Client: The target is a HEPN domain-containing protein from Euryarchaeota: MGRSFESVRMGVRDLAVRWERAARRLPEPDRIYAARLVEMAKRHSSEAFYAFDDPLEAAFFSIAIELLKEEERAGVDH

The starting antibody Fv is: VH: EVQLVQSGAEVKKPGASVKVSCKASGYTFDDALMHWVRQAPGQGLEWIGYILDTYGIITYARKFQGRVTMTADTSTSTVYMELSSLRSEDTAVYYCARQPDPLQLSFAYWGQGTLVTVSS VL: DVQVTQSPSSLSASVGDRVTITCRSSQSVNIRYGLSSISWYLHKPGKAPQLLIYEISKRASGVPDRFSGSGSGTDFTLTISSLQPEDFATYYCQQSTPHSSTFGQGTKVEIK

Consultant: All structures and outcomes here are computational predictions, not measurements from an assay.

Client: Numbering each chain sequentially, what do light-chain Y33→F and P98→L do?

Consultant: Predicted affinity is about the same, so the start remains the working design. Light-chain F33 keeps tyrosine's contacts with target R36 and L67 but loses its hydrogen bonds to target E70 and E71. Light-chain L98 lies against target I32, Y33 and R36, as proline does. Either both mutations are tolerated or their effects cancel.

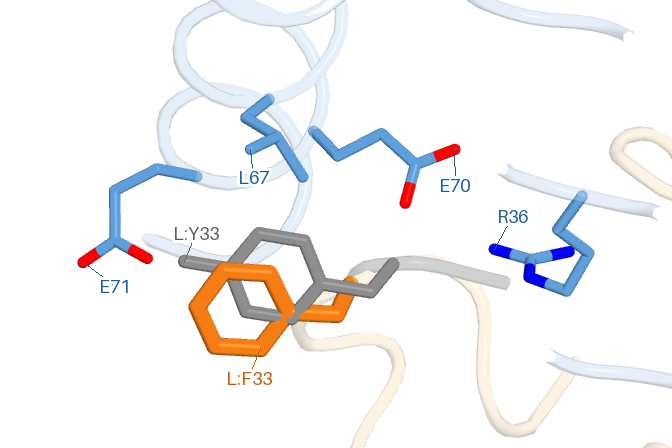
Light-chain Y33→F, with the old side chain gray, the new one orange, and target R36, L67, E70 and E71 blue. Throughout, dashed lines are the polar contacts of just the one model drawn; the text counts only contacts that most of the models share.

Client: What about heavy-chain Y55→F?

Consultant: The calculation has no clear preference, and the working design stays. Either ring rests against target E20, A23 and A35. Phenylalanine also reaches target A34 and V38, while heavy-chain T54 loses contact with target E20. The hydroxyl appears dispensable on this largely nonpolar patch.

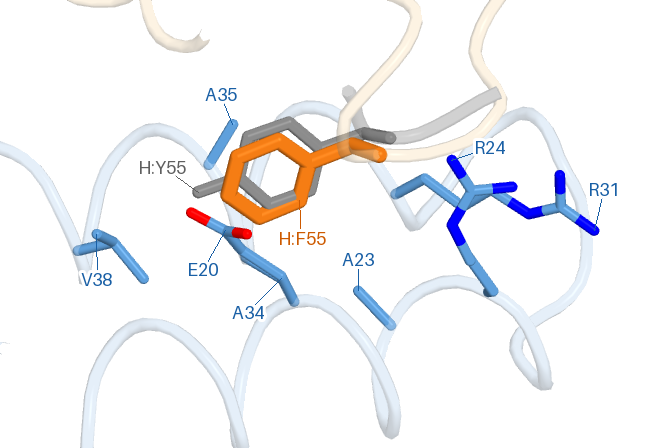
Heavy-chain Y55→F with target E20, A23, A34, A35 and V38.

Client: And heavy-chain G56→D together with Q104→R?

Consultant: This design comes out ahead in the prediction, and both mutations carry forward. Heavy-chain D56 keeps glycine's backbone hydrogen bond to target R31. Heavy-chain Q104 has no steady partner, while its replacement sits near target R43, another positive charge. Aspartate may suit the nearby target arginines, but the contacts don't explain the gain, and neither mutation can take sole credit.

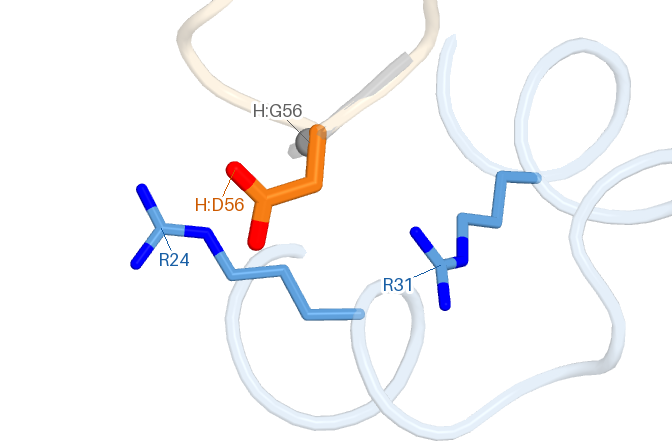
Heavy-chain G56→D beside target R24 and R31.

Client: How does heavy-chain Y55→F fare alongside P102→L?

Consultant: The pair is predicted to strengthen binding and joins the working design. Heavy-chain F55 adds contact with target V38. Heavy-chain L102 keeps proline's place against target A35, R36 and E39 and adds a backbone hydrogen bond to E39, plausibly through the amide hydrogen that proline lacks. Elsewhere, heavy-chain R104 gains a salt bridge to target E70. The earlier tie for Y55→F points toward leucine as the cause, though this design doesn't isolate it.

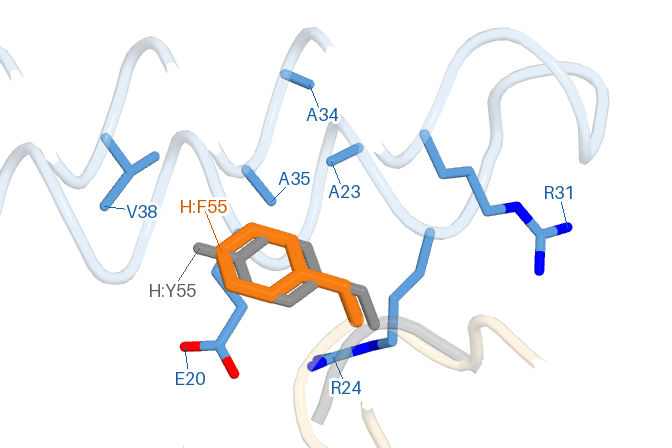
Heavy-chain Y55→F among target E20, A23, A35 and V38.

Client: What happens with heavy-chain D56→G and light-chain S36→N?

Consultant: Predicted affinity is lower, so neither is kept. In the working design, heavy-chain D56 now touches target R24 and forms a salt bridge with target R31, whereas glycine retains only the backbone hydrogen bond. Light-chain position 36 has no steady target contact with either residue. Losing the acid is therefore the likelier cause.

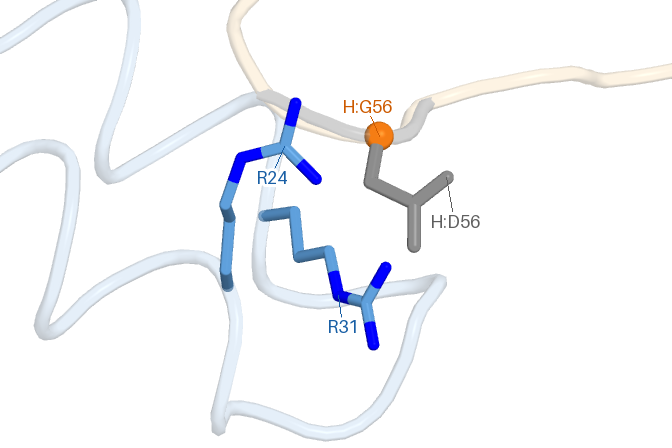
Heavy-chain D56→G beside target R24 and R31.

Client: And light-chain K58→R?

Consultant: It is favored by the calculation and carries forward. Both side chains put a positive charge near target R73, and no new contact appears, so the reason for the gain is unclear.

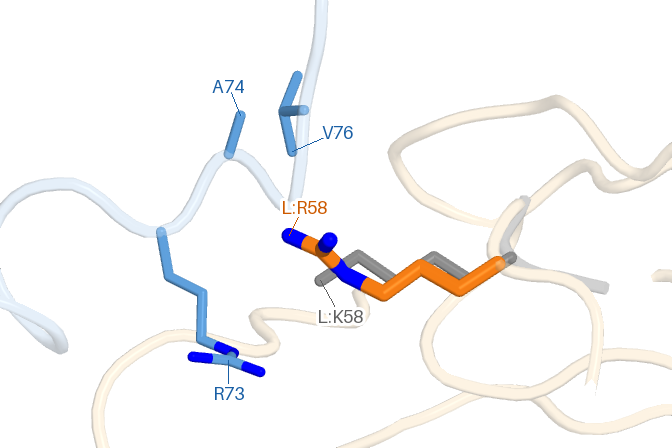
Light-chain K58→R with target R73, A74 and V76.

Client: What does heavy-chain L102→Q do?

Consultant: It makes a far poorer predicted binder, and leucine stays. Leucine fits against target A35, R36 and E39, whereas the glutamine design has no reliably predicted placement from which to read contacts. A polar amide may be a poor match for alanine and the hydrocarbon stems of those charged residues.

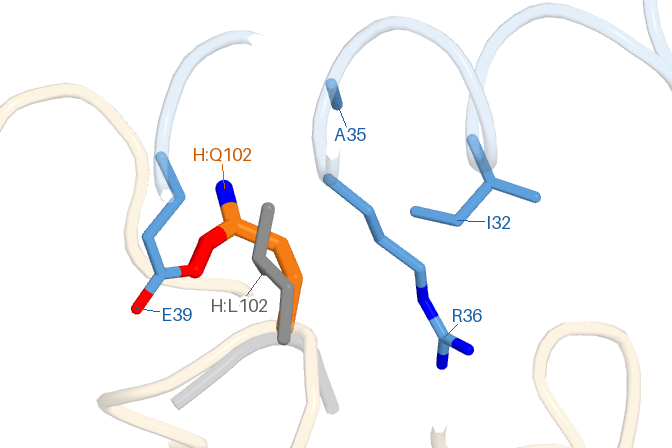
Heavy-chain L102→Q with target I32, A35, R36 and E39.

Client: How about heavy-chain I58→H?

Consultant: Predicted affinity is higher, and histidine enters the working design. Both residues make a backbone hydrogen bond to target E28. That unchanged contact doesn't account for the preference.

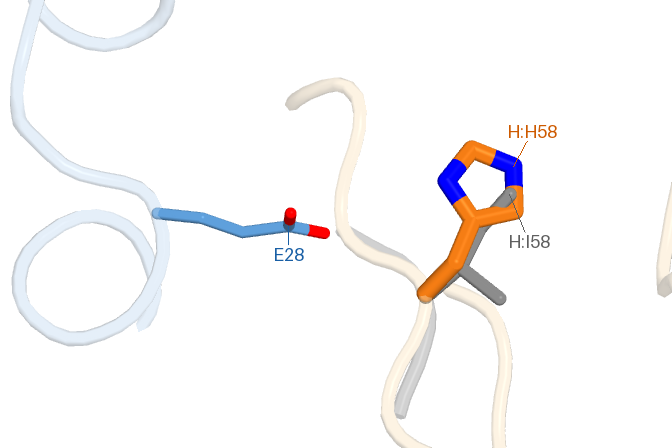
Heavy-chain I58→H beside target E28.

Client: What is the result of light-chain Y33→K?

Consultant: It comes out behind in the prediction, so tyrosine remains. Tyrosine lies against target L67, E70 and E71 and hydrogen-bonds with them and with target R36. Lysine trades all that for a salt bridge to target E71, and heavy-chain R104 loses its bridge to target E70. A complementary charge apparently cannot replace the ring's broad surface, which fits the earlier tolerance of phenylalanine.

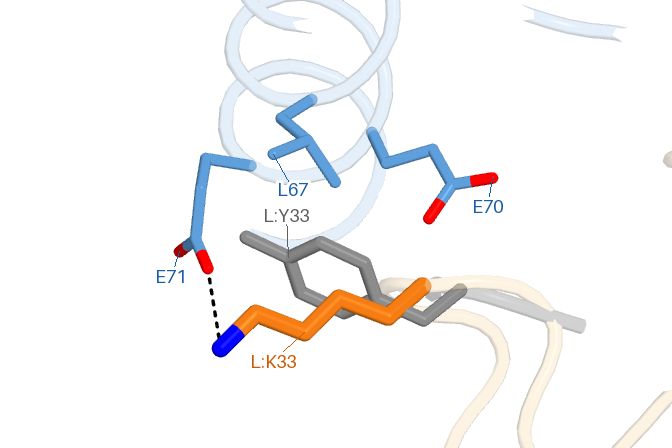
Light-chain Y33→K with target L67, E70 and E71.

Client: And heavy-chain I57→D?

Consultant: It is strongly disfavored by the calculation and is dropped. Isoleucine nestles against target R31 and I32, while with aspartate the prediction finds no dependable arrangement of the complex. This position probably needs nonpolar bulk, even though a target arginine is close and an acid suits the position next door.

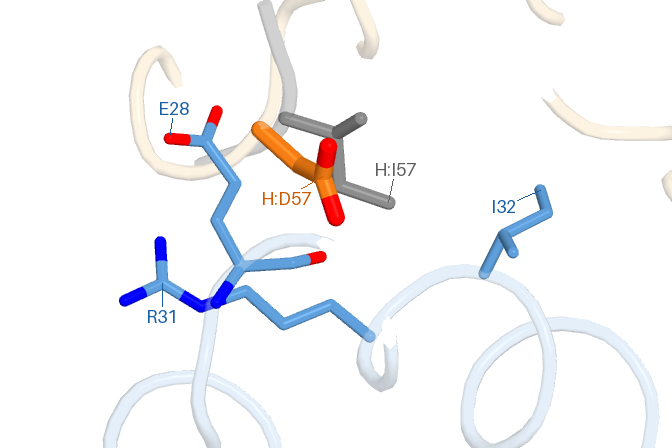
Heavy-chain I57→D, overlaid on the working design's pose, with target E28, R31 and I32.

Client: What if heavy-chain D56→G and R104→Q are made together?

Consultant: Predicted affinity is far lower, so the working design keeps both charges. Glycine gives up the contact with target R24 and the salt bridge to target R31. Glutamine has no steady partner, whereas arginine bridges to target E70 and leans against target R73. The drop exceeds that of the earlier design containing D56→G, suggesting that heavy-chain R104 contributes too, although those designs also differ elsewhere.

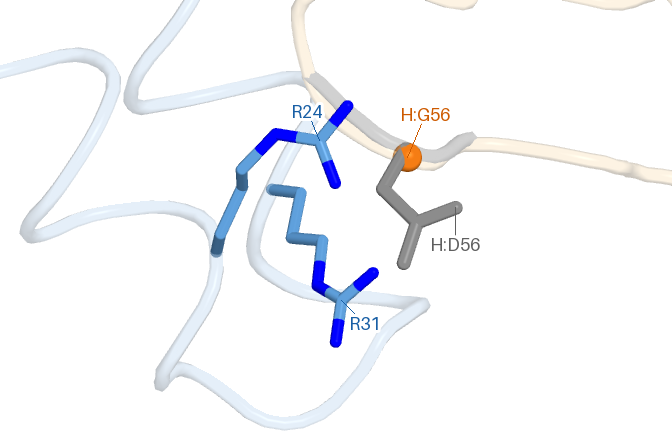
Heavy-chain D56→G with target R24 and R31.

Client: How does heavy-chain D56→E compare?

Consultant: It comes out about level in the prediction, and aspartate stays. Glutamate keeps the contact with target R24 and the backbone hydrogen bond to target R31, but not the salt bridge. A negative side chain near these arginines may matter more than one exact pairing.

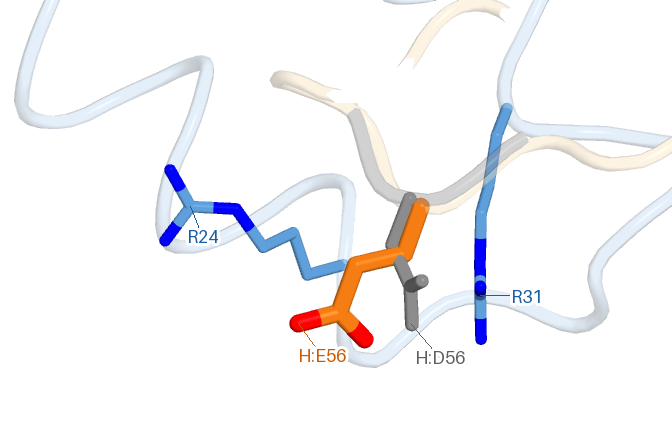
Heavy-chain D56→E beside target R24 and R31.

Client: What about heavy-chain H58→R with light-chain G34→W?

Consultant: They are predicted to weaken binding greatly, and neither carries forward. Heavy-chain R58 preserves the backbone hydrogen bond to target E28. Light-chain W34 preserves glycine's bond to target R36 and adds contacts with target M40 and E70. However, heavy-chain R104 loses its salt bridge to target E70, and heavy-chain L102 no longer rests against target R36. The bulky tryptophan may displace its neighbors, but its effect can't be separated from that of the heavy-chain mutation.

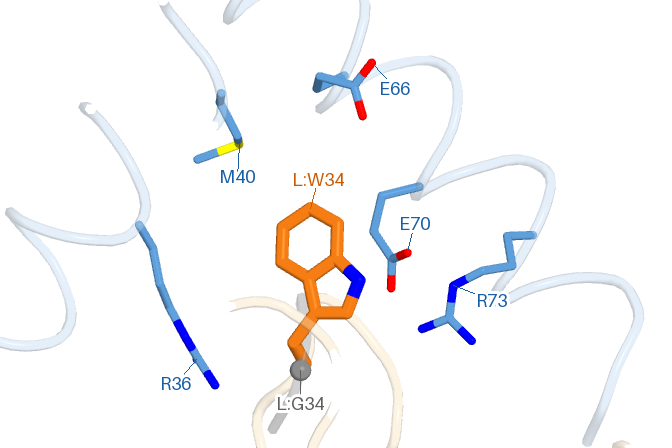
Light-chain G34→W among target R36, M40, E66, E70 and R73.

Client: And heavy-chain F55→W with light-chain S57→E?

Consultant: This design is a poorer predicted binder, so the working design stands. Tryptophan keeps phenylalanine's contacts and extends to target W19 and A34. Glutamate settles against target V76, which serine only grazes. Meanwhile, light-chain P98 loses contact with target I32. The added bulk may shift the overall fit, though either mutation could be responsible.

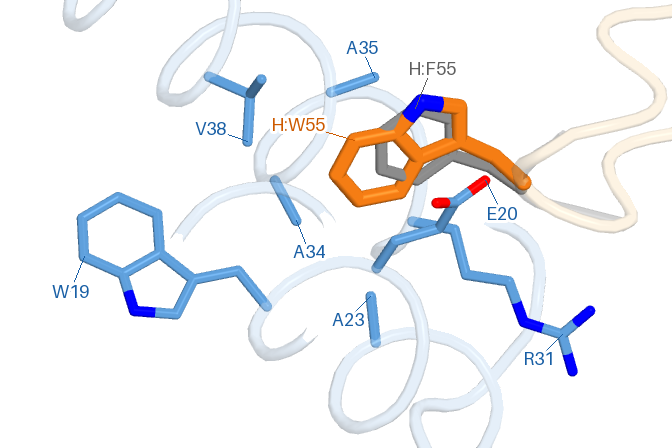
Heavy-chain F55→W with target W19, E20, A23, A34, A35 and V38.

Client: What do light-chain R32→K and R58→K give?

Consultant: Predicted affinity hardly changes, and both arginines stay. Light-chain K32 still touches target E71 and R73, but it loses contact with target E70 and hydrogen-bonds to the E71 backbone in place of the salt bridge. Light-chain position 58 remains near target R73. Since the earlier comparison favors arginine there, the mutations may offset each other, but the contacts don't settle it.

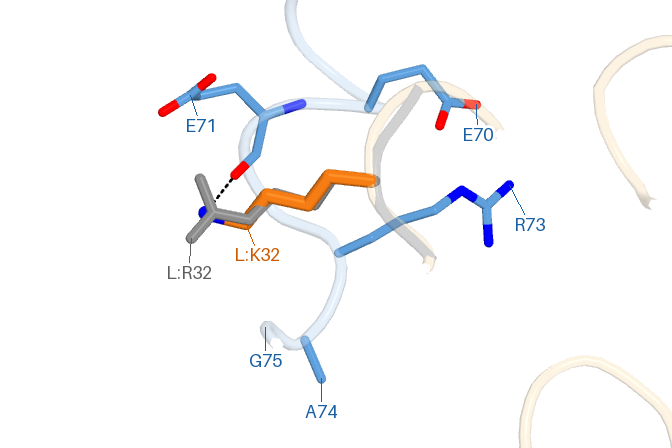
Light-chain R32→K with target E70, E71 and R73.

Client: How does heavy-chain L102→Q fare now that heavy-chain H58 is present?

Consultant: It again comes out far behind in the prediction, and leucine is retained. Here glutamine occupies leucine's site against target A35, R36 and E39, but lacks the backbone hydrogen bond to E39. Heavy-chain R104 also loses its salt bridge to target E70. Glutamine has a backbone amide hydrogen just as leucine does, so the nonpolar side chain may be what seats this loop.

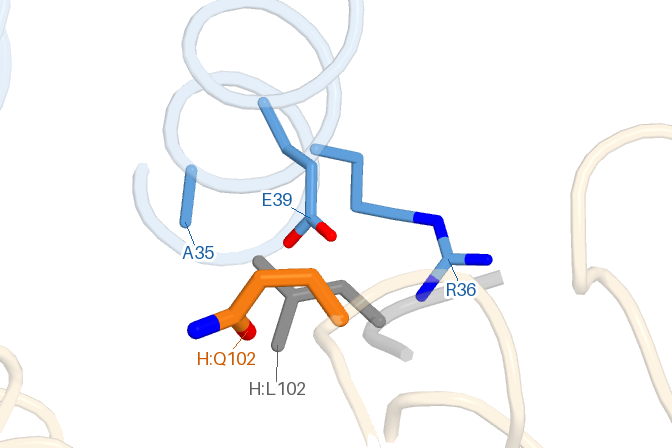
Heavy-chain L102→Q beside target A35, R36 and E39.

Client: And heavy-chain D31→Y with light-chain H99→F?

Consultant: The calculation rates this design about even with the working design, so neither is adopted. Heavy-chain Y31 exchanges a salt bridge to target K42 for contact with target V38. Light-chain F99 loses histidine's hydrogen bond to target Y33 but lies against target P29, I32 and Y33. The new nonpolar contacts may make up for the lost polar ones.

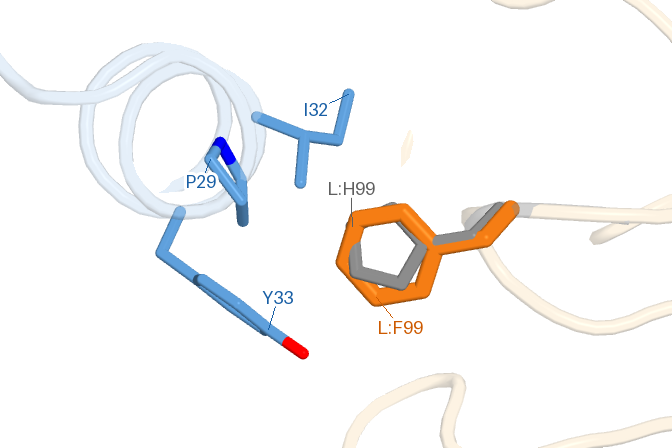
Light-chain H99→F with target P29, I32 and Y33.

Client: Which design is best overall?

Consultant: It is the one carrying heavy-chain Y55→F, G56→D, I58→H, P102→L and Q104→R, plus light-chain K58→R. It is a far better predicted binder than the start, with moderate confidence in the modelled interface.

Its sequence is: VH: EVQLVQSGAEVKKPGASVKVSCKASGYTFDDALMHWVRQAPGQGLEWIGYILDTFDIHTYARKFQGRVTMTADTSTSTVYMELSSLRSEDTAVYYCARQPDLLRLSFAYWGQGTLVTVSS VL: DVQVTQSPSSLSASVGDRVTITCRSSQSVNIRYGLSSISWYLHKPGKAPQLLIYEISRRASGVPDRFSGSGSGTDFTLTISSLQPEDFATYYCQQSTPHSSTFGQGTKVEIK

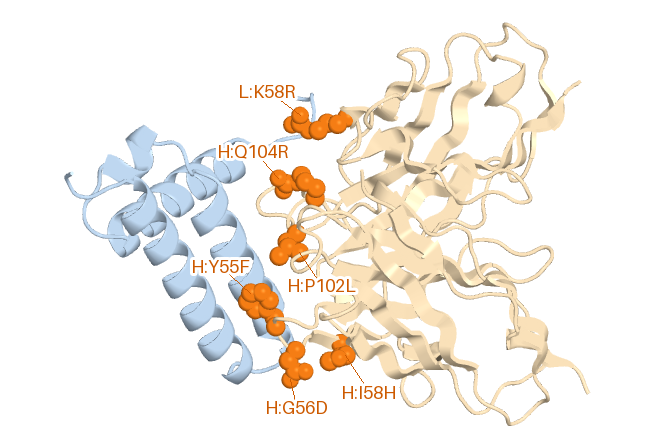
The whole final complex, with the target pale blue, the binder pale orange and side chains that differ from the start as orange spheres.

Client: What does this target want from a binder?

Consultant: The predictions favor nonpolar side chains against its helices, with complementary charges nearby. The clearest cases are heavy-chain L102, against target A35, R36 and E39, and heavy-chain I57, against target R31 and I32. They also favor an aromatic ring at light-chain 33, by target L67, and accept phenylalanine or tyrosine at heavy-chain 55.

For charge, they favor an acid at heavy-chain 56, near target R24 and R31, and arginine at heavy-chain 104, near target E70, though that evidence comes largely from paired mutations. Heavy-chain H58 and light-chain R58 are favored without an evident structural reason.

The calculation argues against glutamine at heavy-chain 102, aspartate at heavy-chain 57, lysine at light-chain 33, and removing the charges at heavy-chain 56 and 104. Less certainly, it disfavors tryptophan at light-chain 34 or heavy-chain 55, where added contacts come with losses elsewhere in the interface.